# Editing a minibinder against LptA

The target is lipopolysaccharide export system protein LptA from Alteromonadaceae: MLKPFTNRLYRASFLAVLIFSANSHAGKDDFTKKIELASLYQNADGIAKRATYQGNVVILQGSLKVSSDELEIDASQGEGNEIFIATGSPARYSQQQEDGSIVTAQADKIEYHRQTRSLSLEGNAEIKQNSSSVQGKSITFNMELEQIIAQGSDQESGRVITTFQPVSKSKEPEADQQDNQP

The starting design is a 71-residue minibinder: SKLPITWDRSLPPNSKEGKRQMRFFAQVLESLNGKGKEIMKKILEAYEKGEEHVVIKVDDLEVEVDFEDLN

Computed backbone of the complex, before any changes:
């Protein structure tokens, strides 16, 4: 961890606040909070209006948290239209929703589009709400509209797929020997 | 293509948490070209029958549902 008096490696300073679900600023209220960013290494290009961050990257905005190995911020579209591109093994997102539930997500790459308040998850994507989850090749989650768009994977996920017709598995044993034996 | 989901069977559909789970999956399934309600109906039917796994085909997509008791 960075020391509090070391100002070499953290422009956003040090470990962000550990926010437990006090829920005073969850959901859409998070987007009115300032964005705090911490990393071990930073590099900015003022002409291209891009910045790169490396090493235990954390983004906080209220209860919204993104963590990754690397982050690029593309500010070329102007203030309020930044795109945060986080990559990791995996990159992770979490946020408390207005109803108190926790949404988490992970993927190889997470793009947070500030203008639309949306997340784009690419590569080994998973989004969870509490204990319910969806996996896919890519997932888009619009946090403003609470809209999720998922695309399935065309490659095997390492799971064996067995297709069944939807039938009851009631405890009707094999009464198929209904004595009629042809 | 495949879309694996994990459905928490410990959340009764009429509970607050069960309704939240249904809304979560309805949001995902709504993007499936108007077939989301049909898929949700089939998931709920499999749930009521006590199935632990079901695959629902919609066009070229297989929605693979694992019902897990996560609590």
């Amino acid at each position: 961890m960075l020391k509090p008096f070391t100002n070499r490696l953290y422009r956003a300073s040090f470990l962000a606040v550990l926010i437990f679900s006090a829920n005073s600023h969850a959901g859409k209220d998070d987007f009115t909070k300032k964005i705090e960013l911490a990393s071990l290494y930073q590099n900015a290009d003022g002409i291209a209006k891009r910045a790169t961050y490396q090493g235990n990257v954390v983004i906080l905005q209220g209860s919204l948290k993104v963590s990754s190995d690397e982050l690029e911020i593309d500010a070329s579209q102007g203030e309020g239209n930044e795109i945060f591109i986080a990559t990791g093994s995996p990159a992770r997102y979490s946020q408390q929703q207005e109803d108190g539930s926790i949404v988490t997500a992970q993927a190889d790459k997470i793009e947070y589009h500030r203008q639309t308040r949306s997340l784009s998850l690419e590569g080994n994507a998973e989004i969870k709400q509490n204990s319910s989850s969806v996996q896919g090749k890519s997932i888009t989650f619009n946090m403003e509209l609470e809209q999720i768009i998922a695309q399935g994977s065309d490659q095997e996920s390492g799971r064996v797929i067995t297709t069944f017709q939807p039938v009851s598995k009631s405890k009707e044993p094999e009464a198929d020997q209904q004595d009629n034996q042809p | 293509s495949k879309l694996p989901i994990t459905w928490d069977r410990s959340l009764p559909p009429n509970s607050k948490e069960g309704k939240r789970q249904m809304r979560f999956f309805a949001q995902v399934l709504e993007s499936l070209n108007g077939k989301g309600k049909e898929i949700m109906k089939k998931i709920l039917e499999a749930y009521e029958k006590g199935e632990e796994h079901v695959v629902i085909k919609v066009d070229d997509l297989e929605v693979e549902v694992d019902f897990e008791d996560l609590n």

The site lies along the target's β-strands and loops between Gln97 and Leu145, where polar and hydrophobic side chains mingle. Every structure and effect here comes from computation, not experiment. Each mutant is compared with the baseline, the best design so far, beginning with the starting design.

## 1. D8T

Asp8 sits in the binder's first strand. The starting design cannot be placed reliably on LptA, so none of its residues has known contacts. The predicted call on D8T: it reduces binding. Threonine removes a negative charge, but the mutant's placement is also uncertain, so no contact explains the drop.

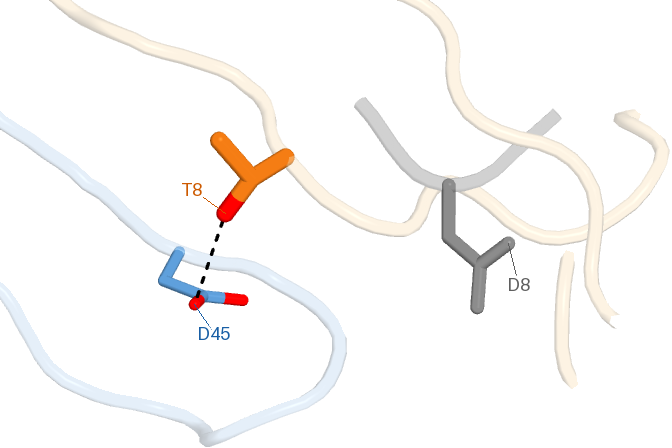
D8T overlaid near target Asp45, with the old side chain gray, the new one orange and target residues blue. Throughout, dashed lines are the polar contacts of just the one model drawn; the text counts only contacts that most of the models share.

## 2. F24Y

Phe24 belongs to the binder's first helix. In predicted binding, F24Y is a step backward. The replacement adds only a hydroxyl, and the complex stays too uncertain to show why that matters.

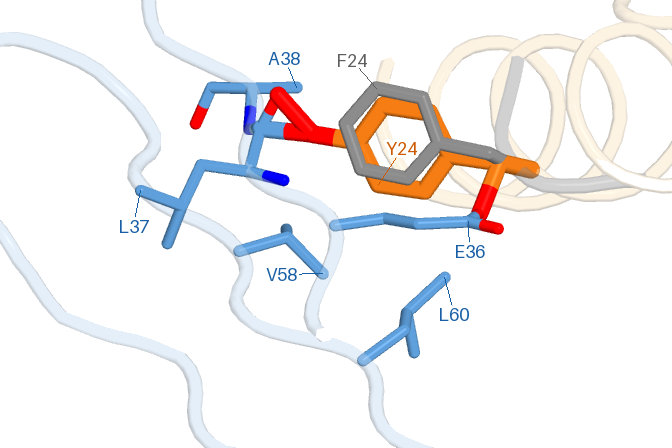
F24Y overlaid near target Leu37, Val58 and Leu60.

## 3. F24L + V28A

Swap in F24L + V28A, a turn apart on that helix, and the design ends up a weaker predicted binder. Both replacements trim hydrophobic bulk, but their effects cannot be separated.

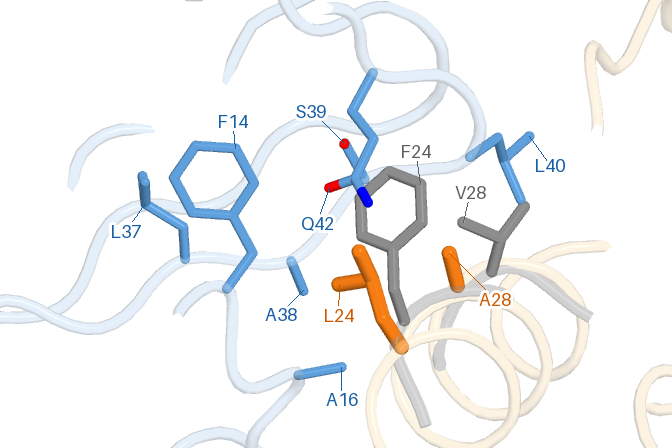
F24L + V28A overlaid near target Phe14, Leu37 and Leu40.

## 4. F25Y

F25Y adds a hydroxyl to the neighboring ring on the helix. It is predicted to reduce binding, again without a dependable structure to explain it.

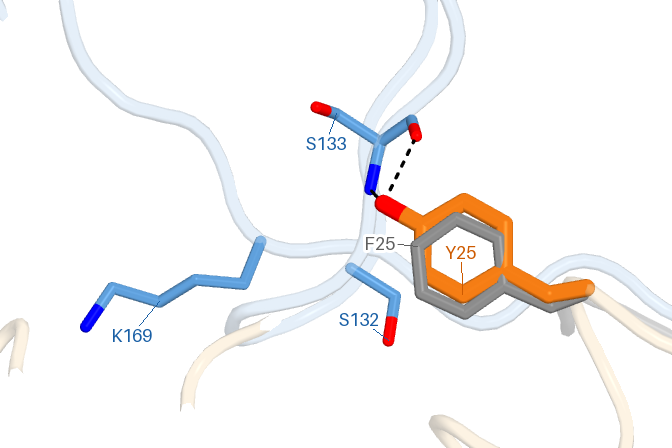
F25Y overlaid near target Ser132, Ser133 and Lys169.

## 5. T6E + E51K

This pair puts a negative charge on the binder's first strand and reverses a charge in a loop. In modelled binding, it falls behind the baseline. No clear interface emerges to implicate either change.

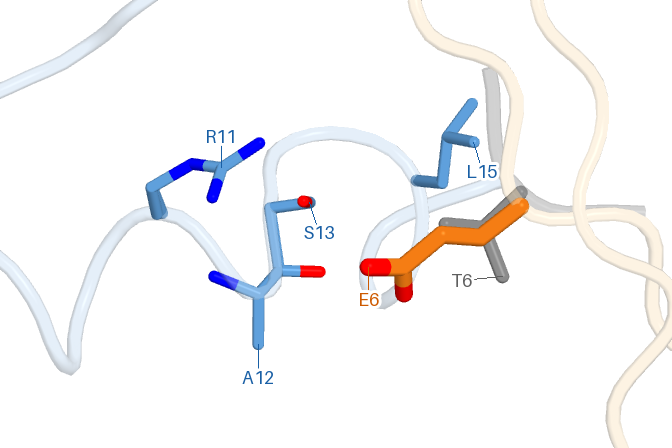
T6E overlaid near target Arg11, Ser13 and Leu15.

## 6. R23Y

Trade the helix's charged Arg23 for an aromatic ring, and the mutant is expected to bind much like the baseline. Its position on LptA remains unsettled, and Arg23 stays.

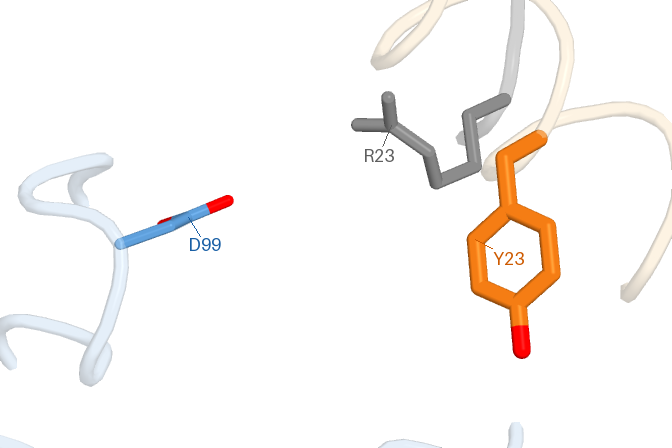
R23Y near target Asp99.

## 7. F24W + S31T

Both replacements enlarge side chains on the first helix. The predicted call: reduced binding. The cause is unresolved, though every change to Phe24 so far has come with a loss.

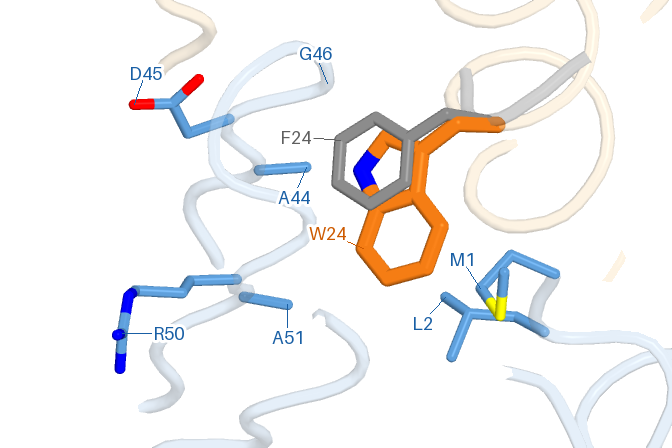
F24W overlaid near target Ala44, Asp45 and Arg50.

## 8. L11S + E62D

Here a binder loop leucine becomes polar and an acid in the third strand gets shorter. In computed binding, this is a step backward, with no trustworthy contacts to explain it. The starting design remains the baseline.

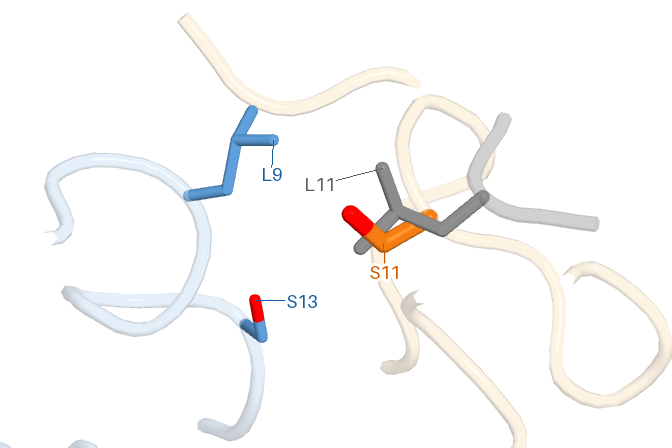
L11S overlaid near target Leu9 and Ser13.

## 9. K2H

Lys2 lies at the beginning of the binder's first strand. Swap in histidine and the design becomes a stronger predicted binder, now with a well-defined place on LptA.

His2 rests against target Gln155 and hydrogen-bonds through its backbone to target Ser153. Lysine has the same backbone, so the benefit may be indirect: a shorter, mostly neutral side chain could help the strand settle. K2H is carried forward.

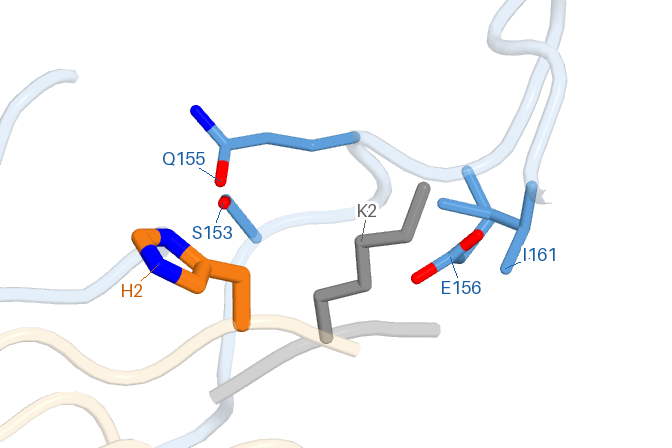
K2H with target Ser153, Gln155, Glu156 and Ile161.

## 10. P4R + L11I

Binder Pro4 lies against target Gln135 and shares a backbone hydrogen bond with it, while Leu11 only grazes target Ser131. Together, P4R + L11I are predicted to enhance binding.

Arg4 keeps the backbone bond but loses the packing, and Ile11 stays peripheral. The binder shifts, giving up the backbone-to-backbone bond from His2 to target Ser153, along with contacts from Ser1 to target Gly152 and Leu3 to target Val134. These losses do not explain a gain. Proline suits strands poorly, so removing it may help, but neither replacement is tested alone. Both join the baseline.

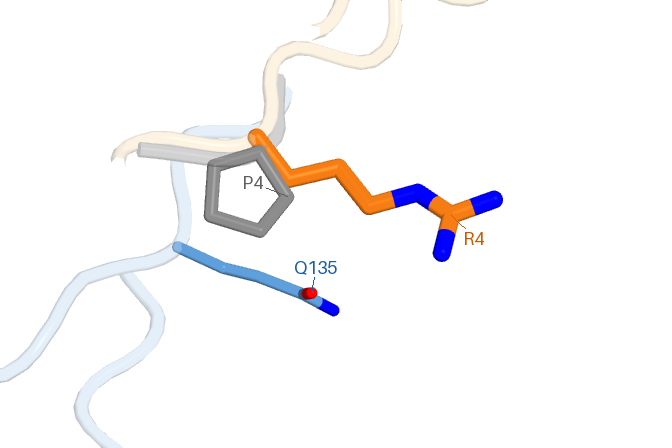
P4R overlaid beside target Gln135.

## 11. F25L + L70V

Binder Phe25 covers target Ser132 and Val134, and Leu70, in a loop, touches target Ser131. In predicted binding, F25L + L70V is a large step backward.

The binder can no longer be placed reliably. Both side chains shrink and may fall short of the target's surface, so either could be responsible.

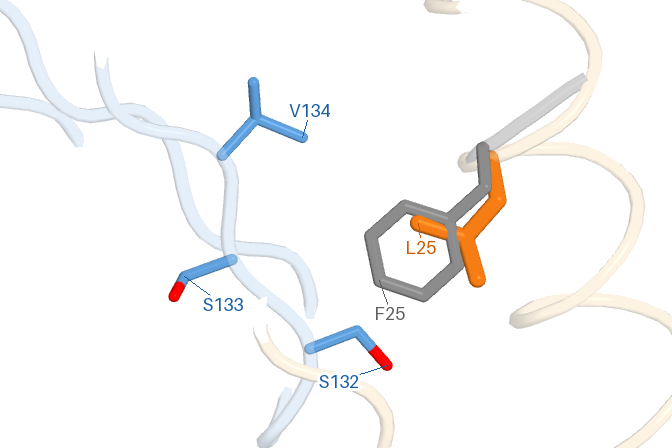
F25L overlaid near target Ser132, Ser133 and Val134.

## 12. F24A + F25M

Binder Phe24 nestles among target Ile127, Lys128, Gln129, Ser132 to Val134, and Ile148, with Phe25 alongside on Ser132 and Val134. Swap in F24A + F25M and the design ends up a far weaker predicted binder.

Its placement becomes uncertain. Alanine removes one ring and methionine turns the other into a flexible chain, which probably hollows out the hydrophobic center of the interface.

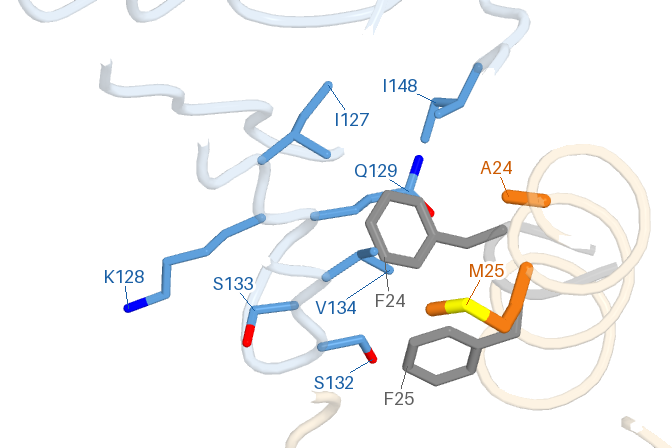
F24A + F25M overlaid near target Ile127, Gln129, Ser132, Val134 and Ile148.

## 13. F25Y + V28A

Binder Phe25 and Val28 both touch target Val134, and Val28 also reaches target Ile148. The predicted call on F25Y + V28A: reduced binding.

Tyr25 keeps the old contacts and adds a hydrogen bond to the backbone of target Ser133. Elsewhere, binder Glu17 bonds to target Asn130 and Ser1 regains target Gly152. However, Ala28 and Phe24 both lose Val134, while binder Arg20 and Leu70 lose their packing against target Asp99 and Ser131, respectively. The new hydrogen bonds apparently cannot repay the lost packing. Tyr25 may share the blame, since it also fared worse alone.

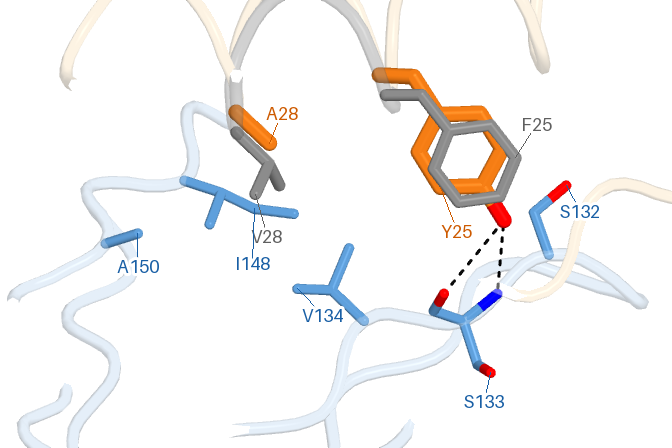
F25Y + V28A with target Ser132, Ser133, Val134 and Ile148.

## 14. Q27R

Gln27, on the binder's first helix, leans against target Gln147. In predicted binding, Q27R is a large improvement over the baseline.

Arg27 hydrogen-bonds to target Gln97, lies along target Phe141 and Leu145, and makes a backbone hydrogen bond with target Asn142. Arginine plausibly suits this spot because its long stem can cover hydrophobic residues while its tip reaches a polar partner.

The whole binder shifts, too. Its Leu3 and Ile5 move onto target Val134, Phe24 exchanges target Val134 and Ile148 for Phe141, and Val28 leaves Ile148. Some of the gain may come from this reseating. Q27R is kept.

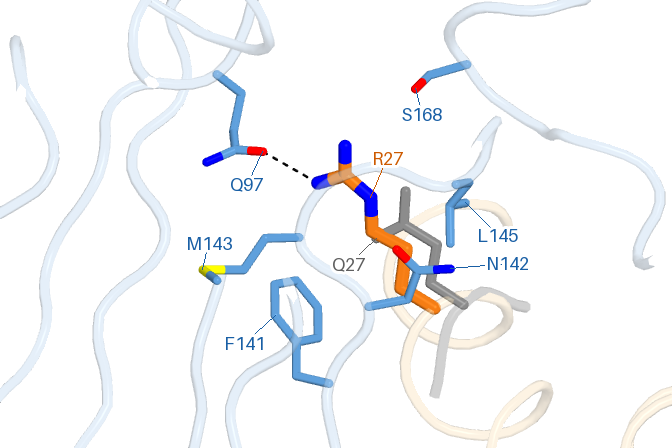
Q27R overlaid near target Gln97, Phe141, Asn142 and Leu145.

## 15. D8W

Binder Asp8 now sits against target Ser131 and hydrogen-bonds to it. Swap in tryptophan and the design is expected to bind far more weakly.

The mutant has no dependable placement. A bulky ring probably cannot reproduce the carboxylate's bond at this polar loop. Since small, neutral threonine also fared worse, size is unlikely to be the whole story.

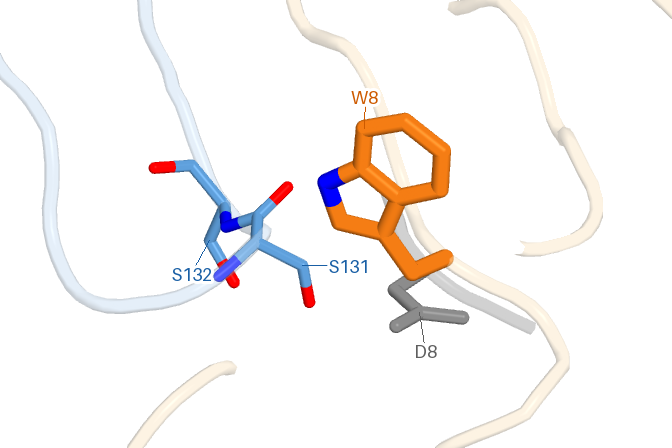
D8W overlaid near target Ser131 and Ser132.

## What LptA wants from a binder

The best design carries K2H + P4R + L11I + Q27R and is predicted to bind far better than the start: SHLRITWDRSIPPNSKEGKRQMRFFARVLESLNGKGKEIMKKILEAYEKGEEHVVIKVDDLEVEVDFEDLN

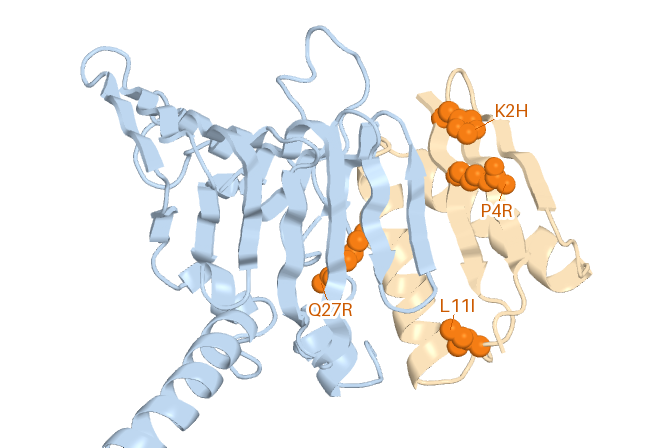
The final complex, with LptA pale blue, the binder pale orange and side chains that differ from the start as orange spheres.

The predictions favor a strand and a helix working together. On the binder's strand, Arg4 and Thr6 pair through their backbones with target Gln135 and Ser133, hydrophobic Leu3 and Ile5 cover target Val134, and the short, acidic Asp8 bonds to target Ser131. His2 accompanies the first clear interface but makes no contact in the final one.

On the helix, they favor phenylalanines at 24 and 25, with Val28 beside them, over the patch formed by target Ile127, Val134, Ile139 and Phe141. Position 27 suits arginine, with its long stem and hydrogen-bonding tip, the largest gain from a single replacement. At the rim, binder Arg20 forms a salt bridge with target Asp99 and Gln21 bonds to target Ser132, though neither is varied here.

The predictions argue against replacing Asp8, adding a hydroxyl to either phenylalanine, or shrinking the hydrophobic cluster, although that last lesson rests on paired replacements.